The target was an acyl-CoA thioester hydrolase from Alphaproteobacteria: MRFPVPLNAVVAHRWHCDHFGHLNARHYAAAFDDAIFIFWSQAGVEVPPPGQPGVIPVTAQLKIEYRSEVTAGEVLAISGQPARIGGKSVTLALTMQEAATGRTVATCEVVEVFFDALARQSVPVPDPVRVALQGAG

The starting nanobody, numbered sequentially along its chain, was: EVQLVESGGGLVQAGGSLRLFCAASGFISSNTFGAWLRQAPGKRREWVALINSLGIADYADSVKDRFTISRDNAKNTVSLQMNSLKPEDTAIYFCARILAVPEILWGQGTQVTVSS

Structure prediction before any mutation:
Amino acid sequence: MRFPVPLNAVVAHRWHCDHFGHLNARHYAAAFDDAIFIFWSQAGVEVPPPGQPGVIPVTAQLKIEYRSEVTAGEVLAISGQPARIGGKSVTLALTMQEAATGRTVATCEVVEVFFDALARQSVPVPDPVRVALQGAG
Amino acid sequence: EVQLVESGGGLVQAGGSLRLFCAASGFISSNTFGAWLRQAPGKRREWVALINSLGIADYADSVKDRFTISRDNAKNTVSLQMNSLKPEDTAIYFCARILAVPEILWGQGTQVTVSS
């Protein structure tokens, strides 16, 4: 994979803003959460249906830093990259920018742990995922 | 250099439908976003619809449930289905591909006119 990778783009909707016209914090978080799912999809991770066997990434920690306010009608784009690749976990660094100018409006650090869905235990990062995150196939 | 070319614009009566197409003259990565924007006379250009690499779309409130953005990565196209058109939808419509922020590739625009 080539980094940073484009992950998500959203419009700051008027009804998602407070009466001061600023995007509510929960919608930054929602956009980052969708971006995490897209990241794993691009890395070749298939999330099994509920109750089926598989290895899934699970969000263990999400830290958002809000850098500037966003007003209705702005388009926000999220890109991302792995910041750390551990034995059982991957830390992602996500950046949210206003699309026309590149102004950074928020950042998000995410710790994702790989988990056996049936055994309910953490497991090593799968080898195909590790290869995808390092770029060379 | 890659260029975007819009087609499918024209004149339509209120309540009618149009489908806009956006073709790229060269390779554009499937990881990029597609978008449609519009500019009505005397107004600022506004975002109408966005589509990410997985085909998940978002829309301006004024067009939600009436417009549908879609993409065909094999044909390197992005399209906009516009239903239940209103006179206020009259504008020049621009295709865009967000390659990397702030790197945006723009089309030349296609006129859509909705008569009452």

Every structure and outcome here reflects a computer model's view of the interface, and none was measured in a lab.

The first variant carried the replacement F33Y in the binder's CDR1, and predicted affinity decreased sharply. F33 had rested against target residues P6, L7, N8 and A9, but with tyrosine the nanobody could not be placed reliably. Perhaps the added hydroxyl fitted poorly there. The starting design remained the parent, meaning the best design so far.

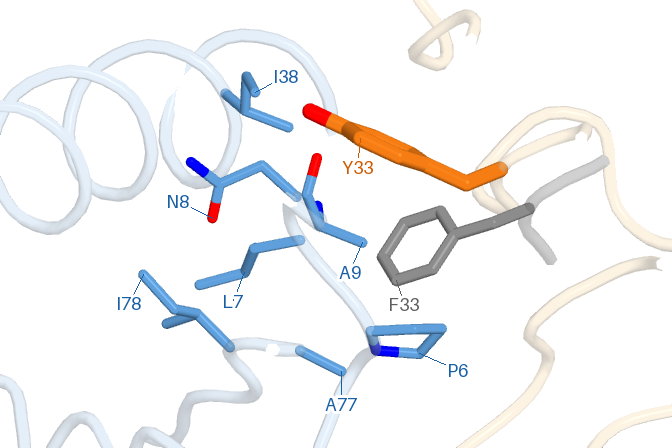
F33Y is shown with the old side chain gray, the new one orange, and target residues including P6, L7, N8 and A9 blue. Only one of the repeated predictions is pictured each time, with dashes for its possible hydrogen bonds; the discussion ignores those that don't recur across predictions.

T32D, next door in CDR1, was predicted to be harmful. T32 had no consistent contact with the target, and the variant's pose was uncertain, so contacts did not explain the loss.

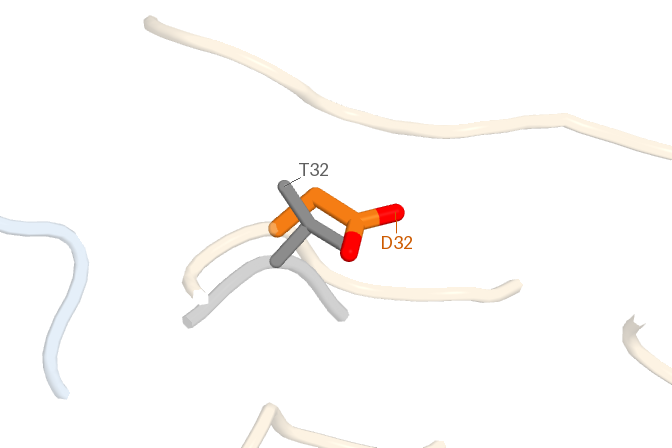
T32D is shown with no target residue near enough to draw.

In CDR3, V101G ranked lower than the parent. The valine had leaned on target Q97 and A99, and no dependable pose emerged without it. Glycine removes the side chain and loosens the backbone, either of which may have mattered in this parent.

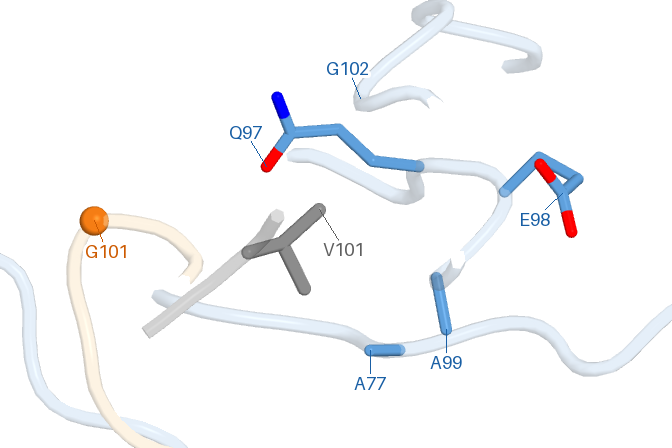
V101G is overlaid on the parent's pose, near target Q97 and A99.

Combining F33H in CDR1 with N52F and Y59F in CDR2 was expected to reduce affinity greatly. Histidine put a more polar ring where F33 had met target P6 through A9. N52 had only grazed target L7, N8 and I38, and Y59 target H13. The new arrangement was unresolved, and no single replacement could be blamed.

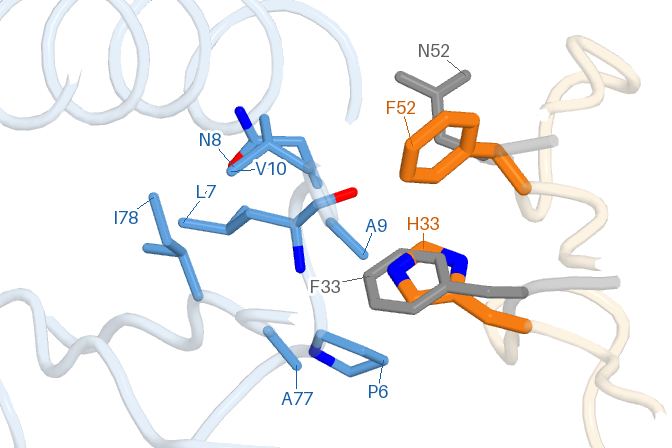
F33H and N52F appear beside target P6 through V10.

Y59M in CDR2, with L99F and I104D in CDR3, ranked far lower. All three positions had been peripheral, with Y59 near target H13, L99 near P6, and I104 near A99 and A100. A charge beside two alanines might be costly, but without a reliable pose or separate tests, that remained a guess.

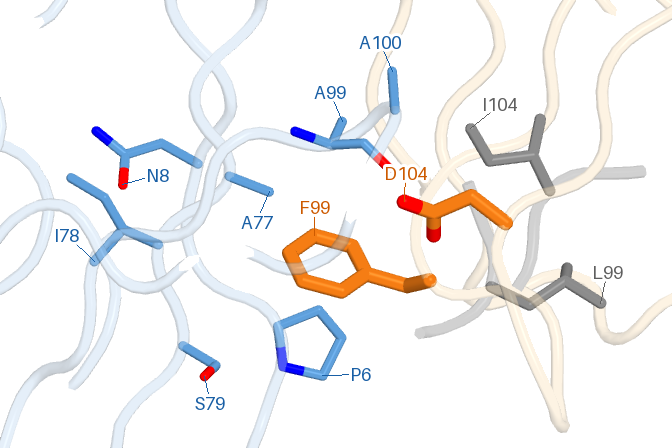
L99F and I104D are drawn with target P6, N8, A99 and A100 among their neighbours.

With N52Y and Y59F in CDR2 and I104Y in CDR3, predicted affinity decreased steeply. The original residues had made only glancing contacts, and the variant found no convincing placement. The new rings at binder positions 52 and 104 may have needed more room than was available.

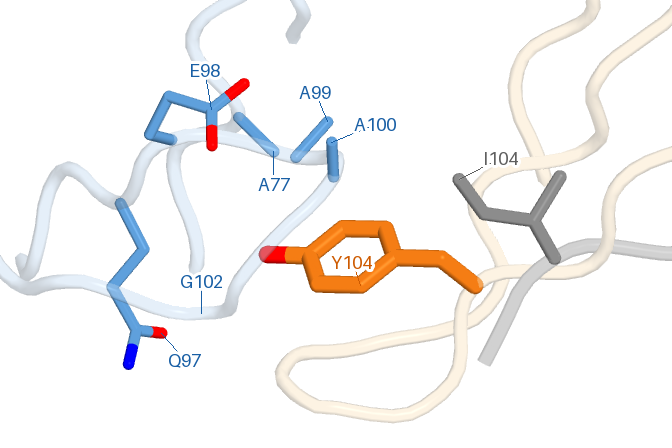
I104Y is seen near target Q97 through A100.

The CDR1 replacement N31V was expected to reduce affinity. N31 had brushed target V5, P6 and Q42. Valine might seem suited to the first two, but the variant's pose was uncertain, and those faint contacts offered little explanation.

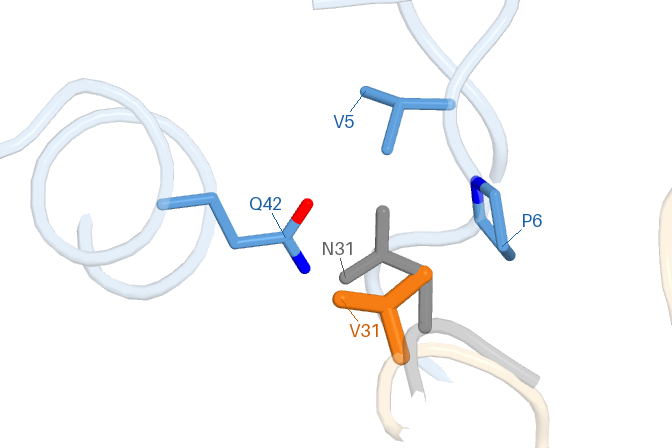
N31V is shown with target V5, P6 and Q42.

P102G in CDR3 was predicted to be very harmful. The proline had only skimmed target A99 through G102, yet the glycine variant could not be positioned with confidence. Proline restricts the backbone while glycine frees it, so the loop may have depended on that stiffness.

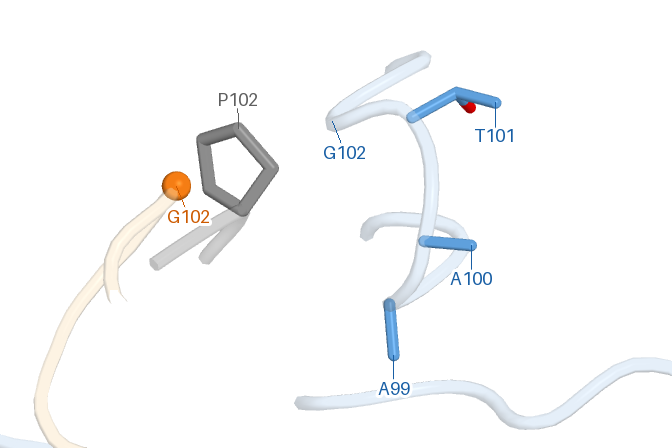
P102G is laid onto the parent's pose beside target A99 through G102.

A variant joining N31I and F33E in CDR1 to D58T in CDR2 ranked far below the parent. Besides altering the lightly engaged N31, it put a charge where F33 had lain against target P6 through A9. It also removed D58, which had hydrogen-bonded to target H13 and the backbone of V11. Either change could have hurt, but no trustworthy pose showed how.

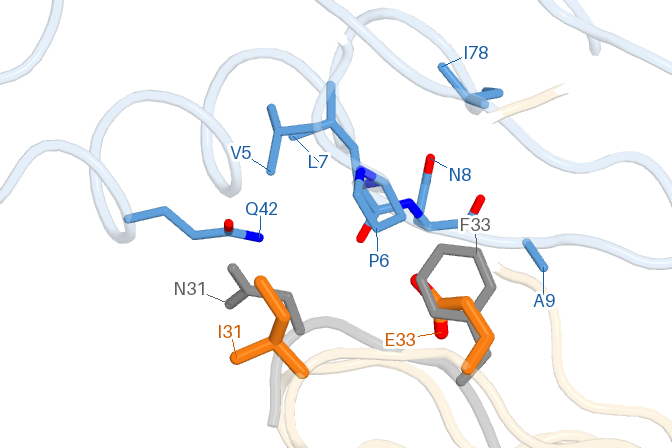
F33E and N31I appear with target V5 through A9 and Q42.

With L50V in CDR2, predicted affinity increased greatly. Valine touched the same target residues as leucine had: A9, V10 and V75. The gains lay elsewhere, as the binder's framework residue W47 now pressed against and hydrogen-bonded to target E74, and binder N52 hydrogen-bonded to target N8. The shorter side chain probably let its neighbours settle closer while still covering the nonpolar patch. This variant became the parent.

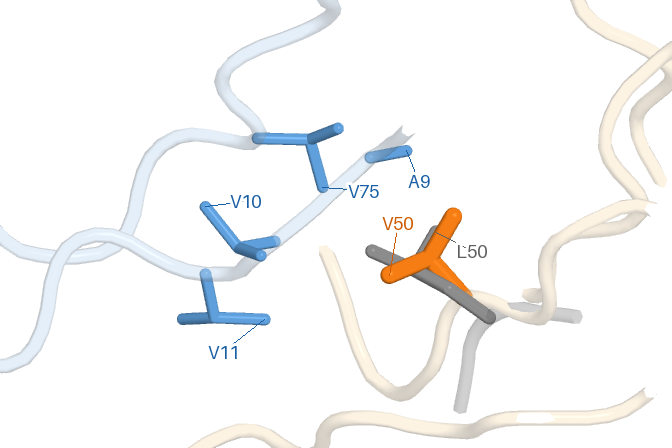
L50V faces target A9, V10, V11 and V75.

On that new parent, S53R in CDR2 was predicted to be strongly harmful. Serine had lightly touched target I38 and Q42, whereas arginine grazed only Q42. Binder W47 lost its hold on target E74, and binder V50 lost target V10. Accommodating a long, charged side chain may have shifted the whole nanobody.

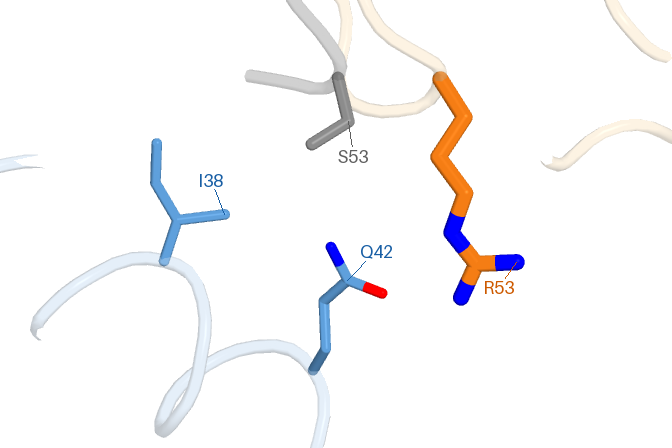
S53R is drawn beside target I38 and Q42.

F33Y was then tried with V50 in place, and it ranked far lower. Tyrosine kept the packing against target P6, N8 and A9, exchanged that on L7 for A77, and hydrogen-bonded to the backbone of L7, N8 and I78. Binder N52, I56 and D61 gained contacts too. However, binder W47 parted from target E74, and binder V50 from target V10. Satisfying the hydroxyl seemed to cost a better fit elsewhere, so extra hydrogen bonds were no guarantee of progress.

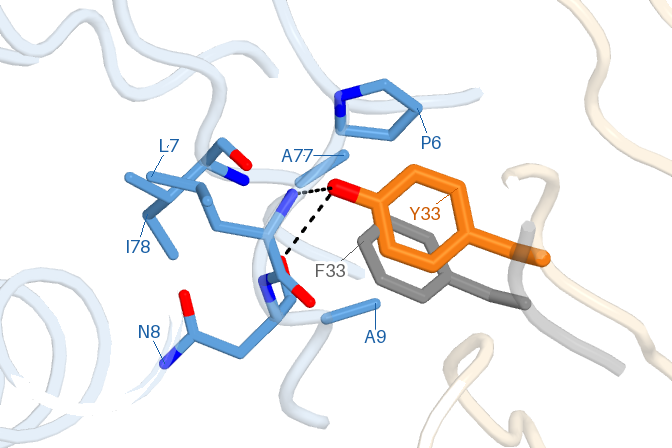
F33Y is shown among target P6 through A9, A77 and I78.

Together, N31E and F33L in CDR1 and D58S in CDR2 were predicted to be harmless, ranking about level with the parent. Position 31 moved from target P6 to V5, and L33 kept P6 and N8 but gave up L7 and A9. S58 retained target V10 and the hydrogen bond to the V11 backbone, while losing H13. In possible compensation, the backbone of binder Y59 bonded to target H13, and binder I104 settled against target A99. The parent was kept.

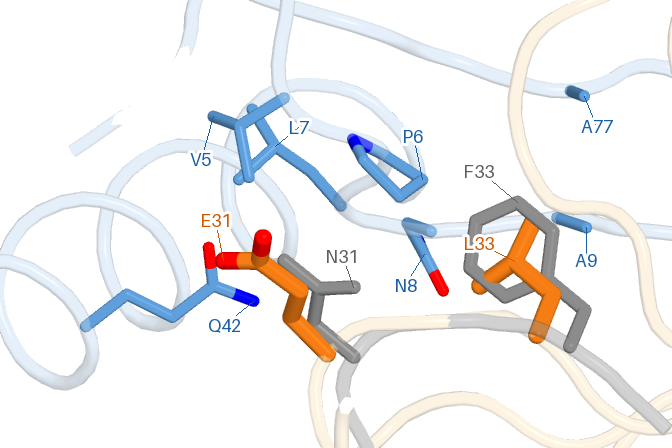
F33L and N31E are seen with target V5 through A9 and Q42.

I104L in CDR3 was expected to reduce affinity substantially. Isoleucine had skirted target A99 and A100, and leucine only A99, a difference too small to explain the result. Farther away, binder W47 lost its hydrogen bond to target E74, V50 lost target V10, and L54 lost target F37. New contacts from W47 to target A100 and from D61 to target R14 suggested that the binder had shifted.

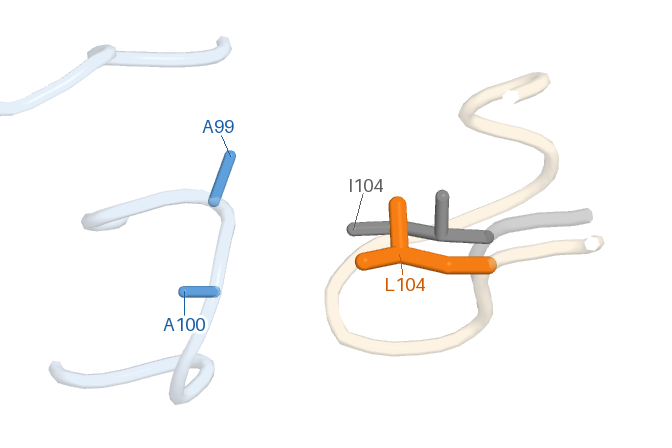
I104L sits near target A99 and A100.

Next came N52G and D58P in CDR2 with L99I in CDR3, and predicted affinity decreased markedly. In the parent, N52 had hydrogen-bonded to target N8, and D58 to target V11 and H13, while L99 had scarcely reached target P6. Neither glycine nor proline can form side-chain hydrogen bonds, and both can disturb a strand. That was a plausible cause, though the variant gave no reliable pose.

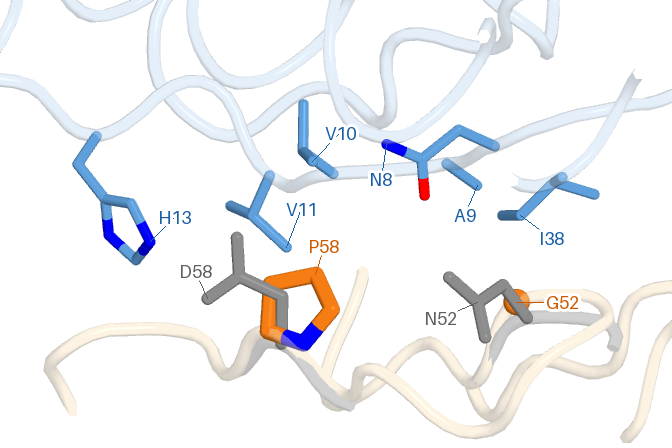
D58P and N52G are superimposed on the parent's pose near target N8, V11 and H13.

The combination of F33I in CDR1, Y59H in CDR2 and V101G in CDR3 was predicted to be helpful. I33 kept target N8 and A9 but released P6 and L7, and H59, like the tyrosine, stayed at the fringe of target V11 and H13. G101 traded valine's packing against target Q97 and A99 for a backbone hydrogen bond to Q97. Meanwhile, binder N31 gained target V5, and binder A100 gained target P4 and V5.

V101G alone had ranked lower in the starting design, so its effect apparently depended on its surroundings. No one replacement could take the credit, and all three were carried into the new parent.

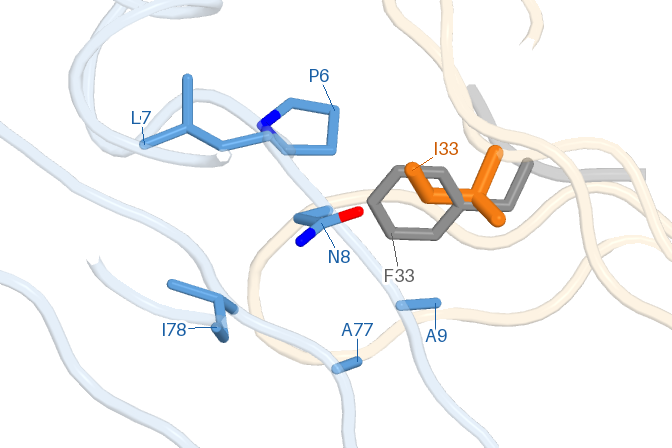
F33I is drawn with target P6 through A9, A77 and I78.

V50T in CDR2 ranked lower than this parent. Threonine, similar to valine in shape, kept target A9 and V75 and added a hydrogen bond to the A9 backbone, but lost V10. Binder S53 and L54 picked up target Q42 and S41, respectively, while binder N52 left target I38. The patch seemed to prefer a methyl group to a hydroxyl, even one that found a partner.

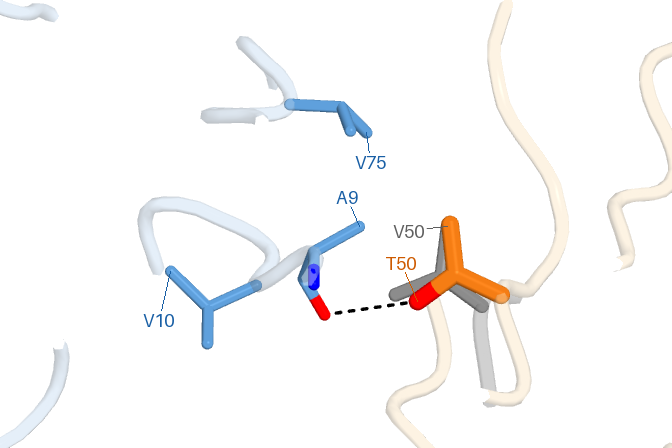
V50T is shown against target A9, V10 and V75.

S53R in CDR2, together with I98V and P102S in CDR3, was predicted to be severely harmful. S53 and I98 had made only marginal contacts, but P102 had nestled against target Q97, A99 and G102. The variant's placement was uncertain. Arginine at 53 and removal of the proline had each fared badly before, making both suspects, though neither was isolated here.

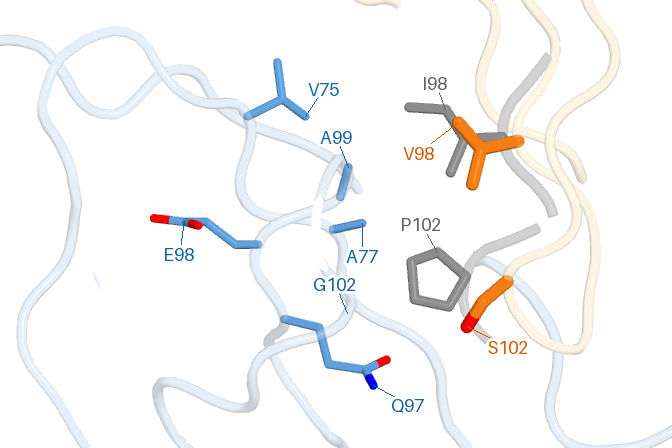
P102S and I98V are overlaid on the parent's pose near target V75, A77, Q97, A99 and G102.

The best design overall therefore carried F33I, L50V, Y59H and V101G. It ranked far higher than the start, and its interface was predicted with confidence.

Its sequence was: EVQLVESGGGLVQAGGSLRLFCAASGFISSNTIGAWLRQAPGKRREWVAVINSLGIADHADSVKDRFTISRDNAKNTVSLQMNSLKPEDTAIYFCARILAGPEILWGQGTQVTVSS

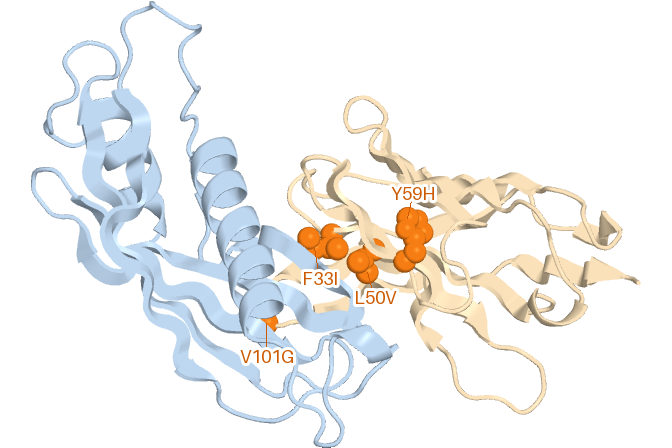
The final complex is shown with the target pale blue, the binder pale orange, and side chains that differ from the start as orange spheres.

The predictions favored, most clearly, a compact nonpolar side chain at binder position 50, against target A9, V10 and V75, where valine outranked both leucine and threonine. Around it, the binder's aromatic W47 met target E74, V75 and A99, its small polar N52 bonded to target N8, and its nonpolar L54 covered target F37 and I38. Position 58 appeared to suit a short side chain able to hydrogen-bond to the target's V11 backbone. Aspartate there also reached target H13, while binder D61 and K64 lay against target W15.

At binder position 33, the better designs had a hydrophobic residue against target N8, and it did not have to be aromatic. Nearby, binder N31 and A100 covered the target's P4 to P6 stretch. In CDR3, the predictions favored proline at 102, beside target Q97 and A99, and accepted glycine at 101 in the company of other replacements.

The replacements to avoid, by these predictions, were tyrosine at 33, arginine at 53, glycine at 102 and leucine at 104, and less severely valine at 31, aspartate at 32 and threonine at 50. Lightly contacting positions were often sensitive, and new hydrogen bonds did not rescue variants in which binder position 50 had lost its contact with target V10.